# Mutating a nanobody against translation initiation factor 2 subunit beta

An isoleucine in a target loop, with side chains from two nanobody loops gathered against it, is the landmark of this binding site. The target is translation initiation factor 2 subunit beta from a Candidatus Woesearchaeota archaeon, possibly just one domain of it, and the binder is a 116-residue nanobody. Every structure and outcome here is a model's prediction, plausible but untested by experiment.

Target sequence: MAFKHKYEDMLKKAYKQLPEVEATDSRFEIPKVHGRLQGNRTIITNFNQIASYLRRDESHFLKFMVRELATTCEVNNGAATFVGKHSPSVLNTKIEKYVKEFVLCKQCGKPDTELIVEKDDTFKRCEACGSKVSIRSIK

Starting binder: EVQLVESGGGLVQAGGSLRLSCAASGSISSAAIVGWYRQAPGKQRVVVASIFKSGITDYSNSVKGRFTISRDNAKNTVYLQMNSLKPEDTAVYYCWLRLYSGREYWGQGTQVTVSS

Predicted structure:
């Protein structure tokens, strides 16, 4: 009981302490979550905005996050509600992993990429340098 | 504004090792990504290794298993340990960082030459 309450209090404090990012000379920001705890659930209020900013399908991003957190999720009005209490640091780490794997070009490092499905394969193609590499599909 | 200064480059025999350092004038703990790029003569600048704030690392396929990126936030320094060097690793190596705002900073570069 005491440990559970302390953990919940730490999570609520962490969400309130999330910094606002100044976008004075932004080209590609790595998104951070905005959200709150509600019982045994974690609500990410900017979920659709993150997927849109990354220029990726919400369903693709959702499948990734659900799998990484080993949980289930409902999406309503652009907000994602995950079962379980997940810290902002854990969620943002998963977003960094998504950006690394599915958004940034492995050759030039730029975010100007798209995912292309050809037959049974998925590719990440970079508009900046022309790189096209096979990547894993999320099932 | 952040200034990045690379050091540790030079001439080395194939199979040898070098350790690059990048000293930052500002705190690297606020950076979303810090990393190393390289540019070989007549080629475009490409990413070699990167490390996210969380500690997640990424490497180009050509250096994976041979190079190791690390950072020391207390010293505001990023390192690239380069082992088993090959002539194709010859390039100017640039330190680079991206803030959460998306602002990027580049170092002046340090020459690495690997002789056969």
């Amino acid at each position: 009981m005491a440990f559970k309450h302390k953990y919940e209090d730490m999570l609520k404090k962490a969400y309130k302490q999330l910094p606002e990012v100044e976008a004075t000379d932004s080209r590609f920001e790595i998104p951070k979550v905005h959200g709150r705890l509600q019982g045994n659930r974690t609500i990410i209020t900017n979920f659709n905005q993150i997927a849109s900013y990354l220029r990726r399908d919400e369903s693709h991003f959702l499948k990734f996050m659900v799998r990484e957190l080993a949980t289930t999720c409902e999406v309503n009005n652009g907000a994602a509600t995950f079962v379980g209490k997940h810290s902002p640091s854990v969620l943002n780490t998963k977003i960094e992993k998504y950006v690394k794997e599915f958004v940034l070009c492995k050759q030039c490092g730029k975010p100007d990429t798209e995912l292309i499905v050809e037959k049974d394969d998925t590719f990440k193609r970079c508009e900046a340098c022309g790189s096209k590499v096979s990547i894993r599909s999320i099932k | 504004e952040v200034q990045l200064v690379e050091s540790g480059g030079g001439l080395v025999q194939a199979g040898g090792s070098l350790r690059l350092s990048c000293a930052a004038s500002g705190s690297i703990s606020s950076a979303a990504i810090v990393g190393w790029y390289r540019q070989a003569p007549g080629k475009q600048r490409v990413v070699v290794a990167s490390i996210f704030k969380s500690g997640i690392t990424d490497y180009s396929n050509s250096v994976k298993g041979r190079f190791t990126i690390s950072r020391d936030n207390a010293k505001n320094t990023v390192y690239l340990q380069m082992n088993s060097l090959k002539p194709e690793d010859t390039a100017v190596y640039y330190c680079w960082l991206r803030l959460y705002s998306g602002r990027e900073y580049w170092g002046q570069g340090t020459q690495v030459t690997v002789s056969s």

Numbering runs sequentially along each chain, with no antibody scheme. The isoleucine is the target's I30. The site also takes in the loop around it, a helix bearing T93, E96, K97 and K100, and a second loop from L104 to G109. Each round mutates the running best, the top-ranked design so far.

Round 1. Y100F is predicted to impair binding. The binder's Y100, in CDR3, rests against target K32 and hydrogen-bonds to target E96. Phenylalanine keeps the ring but lacks the hydroxyl, and the model can no longer place the binder with confidence. That polar link may help steady this version of the loop. The starting design stays.

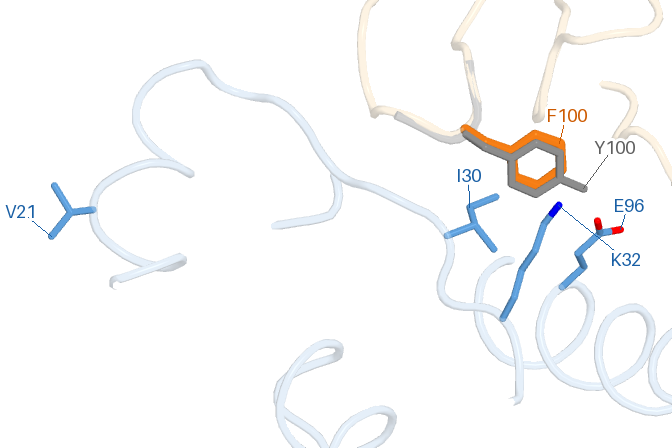
Y100F near target I30, K32 and E96, with the old side chain in gray, the new one in orange and target residues in blue. In every panel, a dashed line is a polar contact in that particular model; only those that persist from model to model count as bonds in the text.

Round 2. Y59K is predicted to leave the binder about as potent as the running best. This CDR2 position hydrogen-bonds to target K106 through its backbone, and does so with either tyrosine or lysine. A main-chain contact asks little of the side chain, which likely explains the tie. The mutation is not kept.

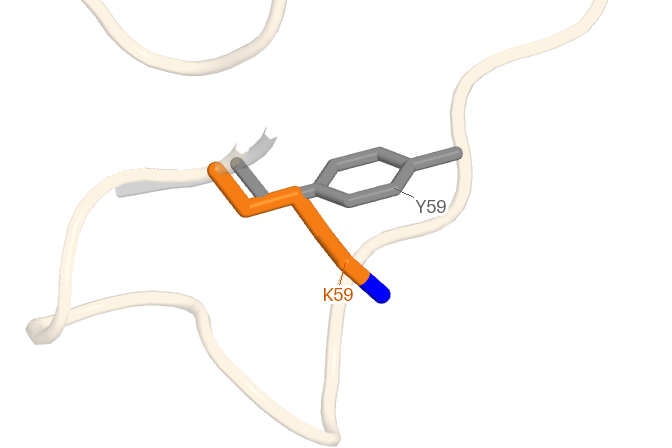
Y59K, with no target residue close enough to be drawn.

Round 3. F52H/I56F/S101N is expected to lower affinity for the target. In CDR2, the binder's F52 lies against target I30, E96 and K100, and its I56 against target K97. Its S101, in CDR3, only grazes target R27 and E29. The triple mutant has no reliable pose and is dropped. A more polar ring at 52 or extra bulk at 56 could disturb the packing, but no single mutation can be blamed.

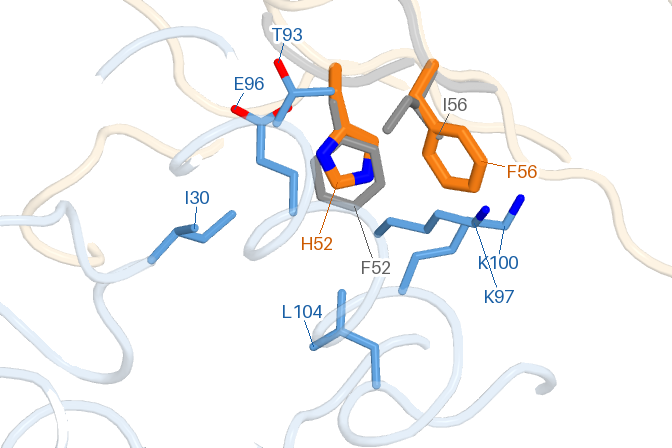
F52H and I56F, laid onto the earlier pose, near target I30, E96, K97 and K100.

Round 4. The model suggests that I33R leaves affinity lower than before. The binder's I33, in CDR1, makes a hydrophobic contact with target I30. With arginine there, no convincing complex emerges. A long, charged side chain is presumably a poor partner for this nonpolar spot, and I33 stays.

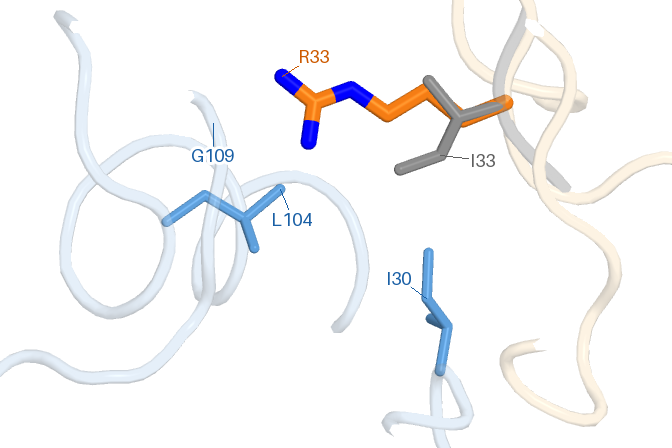
I33R, laid onto the earlier pose, near target I30, L104 and G109.

Round 5. G102I is a probable impairment. The binder's G102, in CDR3, skims target R27, F28 and E29. Isoleucine adds a branched side chain where there was none, and the docking becomes uncertain. The loop may lack the room, or may need a backbone shape that glycine adopts more easily.

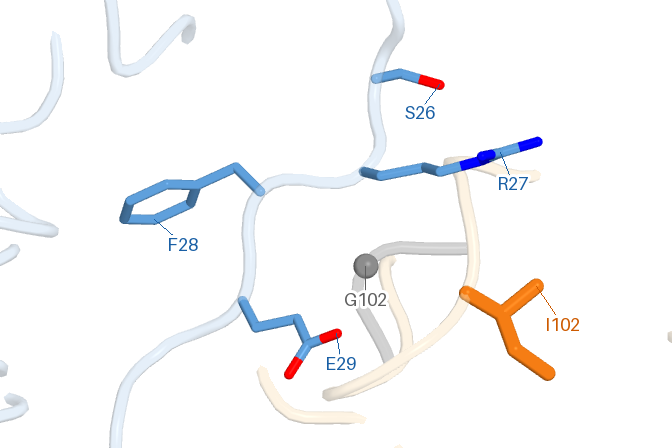
G102I beside target S26, R27, F28 and E29.

Round 6. With G102R, the binder likely ranks below the running best. Arginine could in principle pair with target E29, which the glycine brushes, but it also brings bulk and positive charge near target R27. The model settles on no trustworthy pose, so the starting design remains in place.

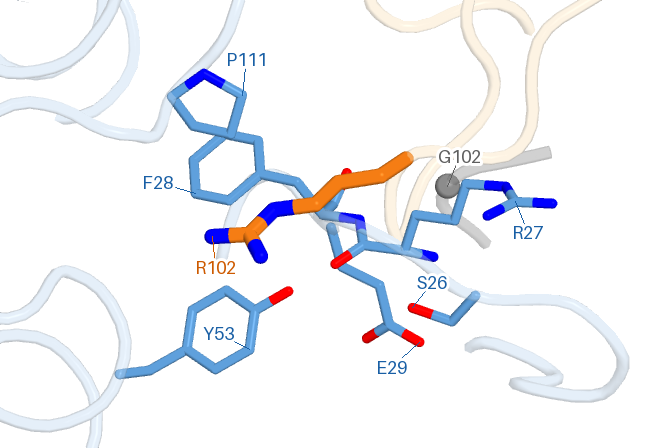
G102R, laid onto the earlier pose, near target S26, R27, F28 and E29.

Round 7. R103Q is predicted to improve binding by a large margin. The binder's R103, in CDR3, forms a salt bridge with target D25. Glutamine gives that up and only lightly touches target R27, so the contacts alone do not explain the gain. One possibility is that an exposed salt bridge is worth little here, while a neutral side chain sits more comfortably beside the target's arginine. This becomes the running best.

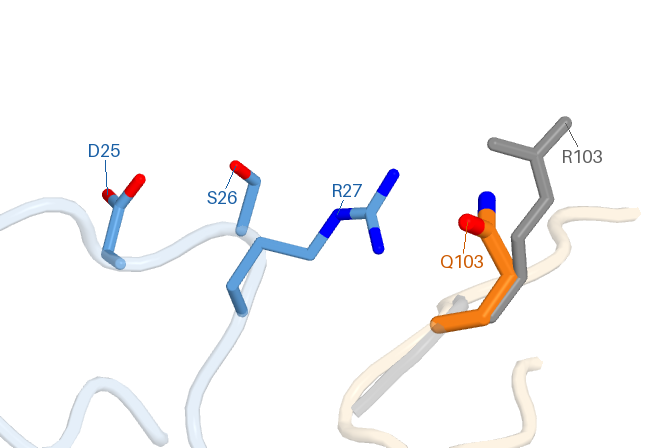
R103Q beside target D25, S26 and R27.

Round 8. G102N is predicted to make the binder far less potent than the running best. The glycine now skims the target from S26 through E29, and asparagine in its place leaves the pose unresolved. Hydrophobic, charged and small polar replacements have all fared worse, which points to a need for glycine's size or flexibility.

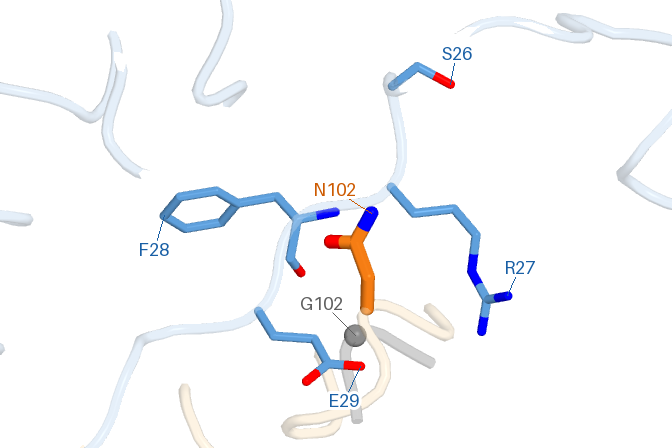
G102N beside target S26, R27, F28 and E29.

Round 9. Y100A is expected to lower affinity sharply. In the running best, the binder's Y100 lies against both I30 and K32 of the target and hydrogen-bonds to E96. Alanine is likely too short to reach across these residues, and the model loses confidence in the complex. Tyrosine stays.

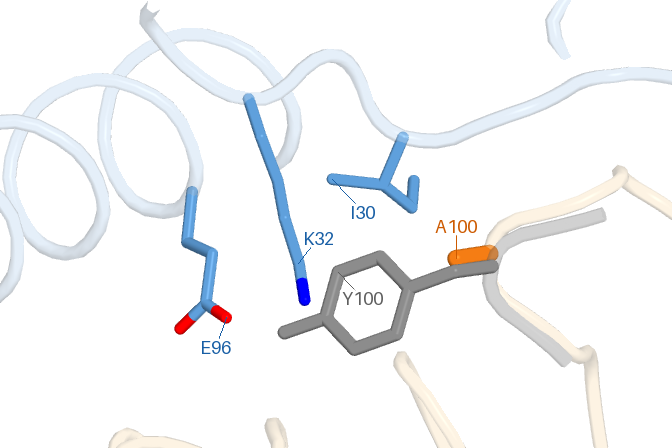
Y100A, laid onto the earlier pose, near target I30, K32 and E96.

Round 10. The model suggests that I56T leaves affinity far lower than before. The binder's I56 nestles against target K97 and K100, lysines whose long carbon stems offer a greasy surface. Threonine keeps the branching but is shorter and more polar, and yields no dependable pose. The lost hydrophobic cover is a likely cause, and the mutation is discarded.

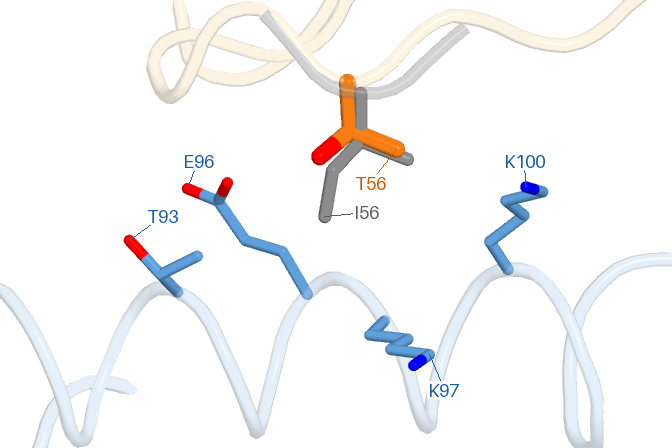
I56T near target T93, E96, K97 and K100.

Round 11. I33Y is a probable large impairment. Tyrosine replaces the compact side chain touching target I30 with a broad ring, and the binder's placement becomes doubtful. Taken with I33R, this suggests a snug space that suits a modest aliphatic residue.

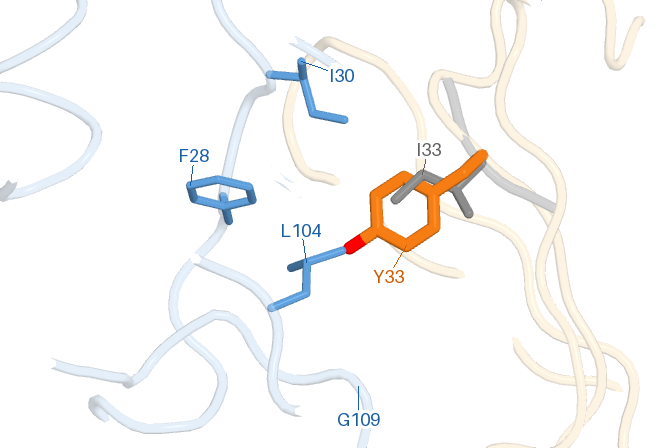
I33Y near target F28, I30, L104 and G109.

Round 12. With Y100S, the binder likely ranks far below the running best. Serine has a hydroxyl, but holds it much closer to the backbone and has no ring to lay against target I30 and K32. No credible pose results. A hydroxyl without reach apparently cannot stand in for the tyrosine's link to target E96.

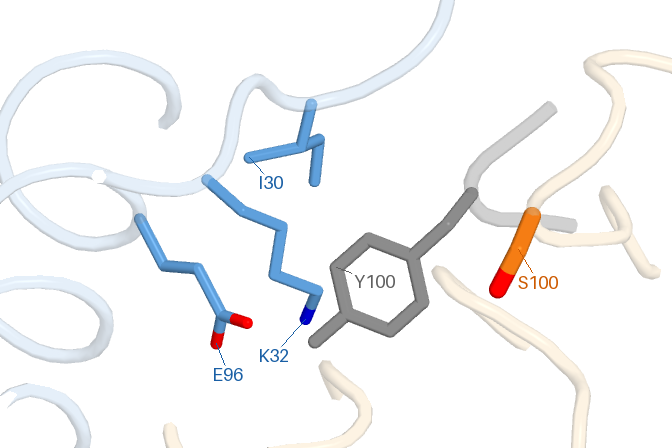
Y100S near target I30, K32 and E96.

Round 13. K53N is predicted to improve binding. The binder's K53, in CDR2, makes only glancing contact with target E96, and asparagine makes no lasting contact at all. Elsewhere, the binder's A32 and Y100 lose their packing on target I30, and its S54 loses a backbone hydrogen bond to E96. These changes do not account for the gain. The new running best carries K53N/R103Q.

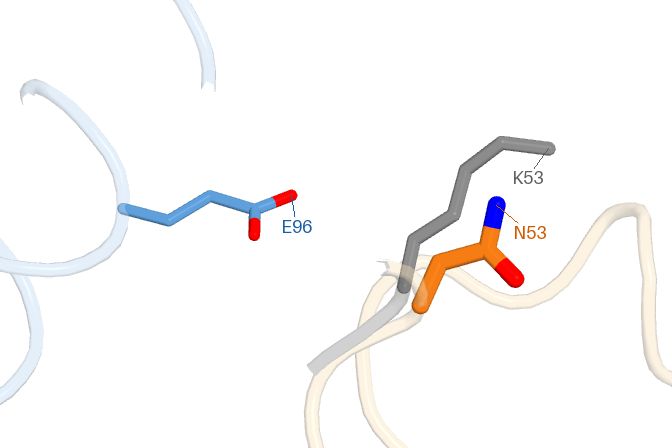
K53N near target E96.

Round 14. Y100R is predicted to render the binder much less potent than the running best. At this stage the binder's Y100 holds its packing against target K32. Arginine offers length, but puts a positive charge beside that lysine, and the model finds no firm binding mode. With the rest of CDR3 as it stands, the swap seems poorly accommodated, and it is not kept.

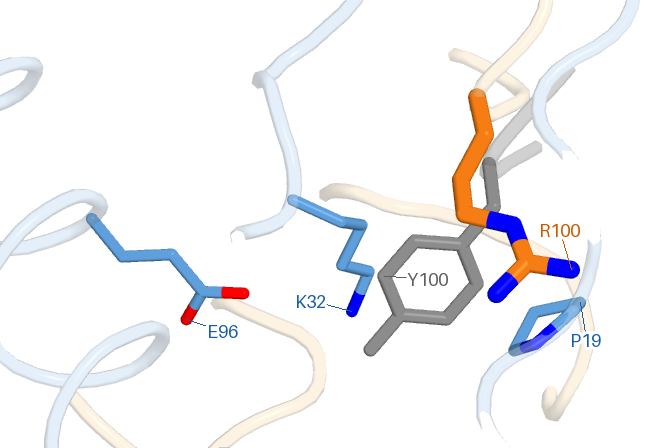
Y100R near target P19, K32 and E96.

Round 15. F52Q is expected to cut affinity severely. The binder's F52 spans the site, touching I30 in the target's loop and E96 and K100 in its helix. Glutamine has no broad nonpolar face, and the predicted complex becomes unreliable. The ring probably ties the two parts of the site together, and it stays.

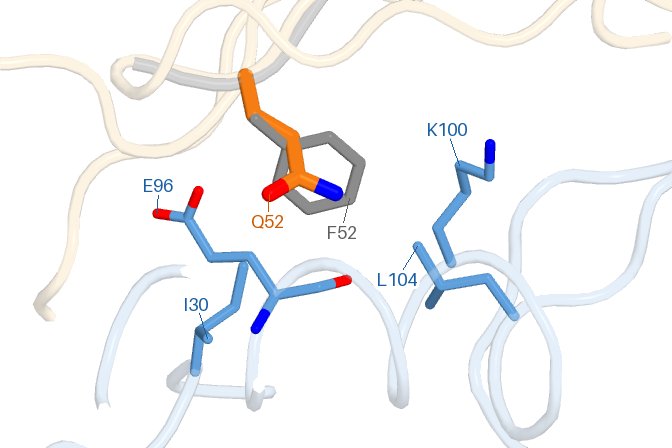
F52Q, laid onto the earlier pose, near target I30, E96, K100 and L104.

Round 16. The model suggests that I56N leaves affinity much lower than before. The packing of I56 on target K97 and K100 disappears, and the binder moves to a different pose, where N56 hydrogen-bonds to target E127. The new bond belongs to a poorer-ranked arrangement. As with threonine, a polar residue seems unable to do the isoleucine's job on the lysine stems.

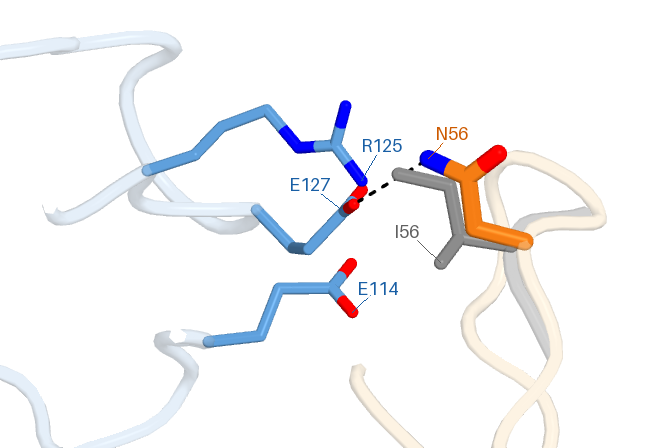
I56N, with the old binder laid onto the new pose, near target E114, R125 and E127.

Round 17. R98N/Y100R/E104T is a probable improvement. All three mutations lie in CDR3. The binder's R98 rests on target F28, whereas N98 hydrogen-bonds to that residue's backbone. R100 packs against target K32 as the tyrosine did, and T104 grazes target S26 where E104 had no steady partner. The binder's F52 also gains contact with target L104, and its S54 recovers the backbone bond to E96. Y100R alone fared far worse, so its effect evidently depends on its neighbors. Removing the charge at 98 may help the loop accept one at 100, but no single mutation can take the credit. All three are kept.

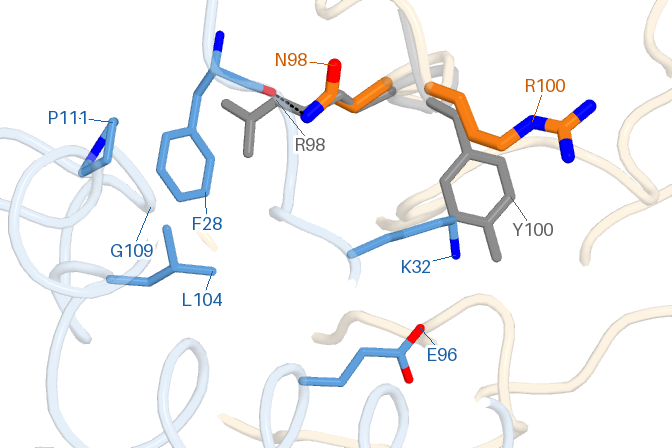
R98N and Y100R near target F28, K32, E96 and L104.

The best design overall is that of round 17, carrying K53N/R98N/Y100R/R103Q/E104T. It is predicted to bind far better than the start, with a confidently modelled interface.

Final binder: EVQLVESGGGLVQAGGSLRLSCAASGSISSAAIVGWYRQAPGKQRVVVASIFNSGITDYSNSVKGRFTISRDNAKNTVYLQMNSLKPEDTAVYYCWLNLRSGQTYWGQGTQVTVSS

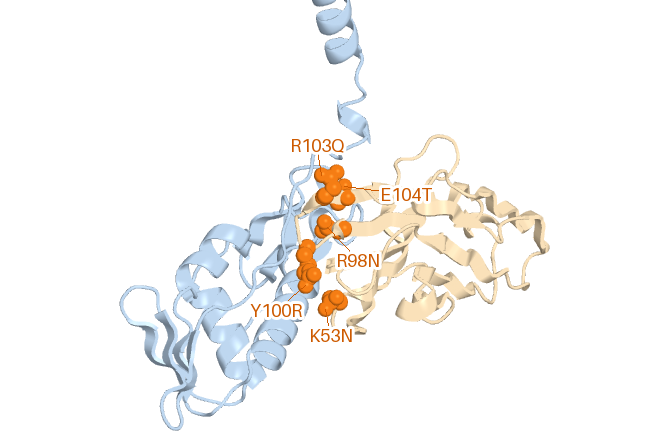
The whole final complex, with the target in pale blue, the binder in pale orange and side chains that differ from the start as orange spheres.

For this target, the predictions favor a hydrophobic core on the binder: a compact aliphatic residue at 33 against target I30, phenylalanine at 52 bridging loop and helix, and isoleucine at 56 on the helix's lysine stems. Around it, the binder's S54 hydrogen-bonds to target E96, D58 pairs with target K106, and the framework residues Y37, V46 and V47 hold the target's Q107 to G109 stretch, though none of these was mutated. Position 59 binds through its backbone and accepts lysine as well as tyrosine.

At the edges, the predictions favor neutral amides at binder positions 53 and 103, with Q103 hydrogen-bonding to target R27 in the final design. Position 100 needs a side chain that reaches target K32: tyrosine, or arginine when accompanied by N98 and T104. They argue against any of the tested replacements for G102, short residues at 100, bulky ones at 33, and polar ones at 52 or 56.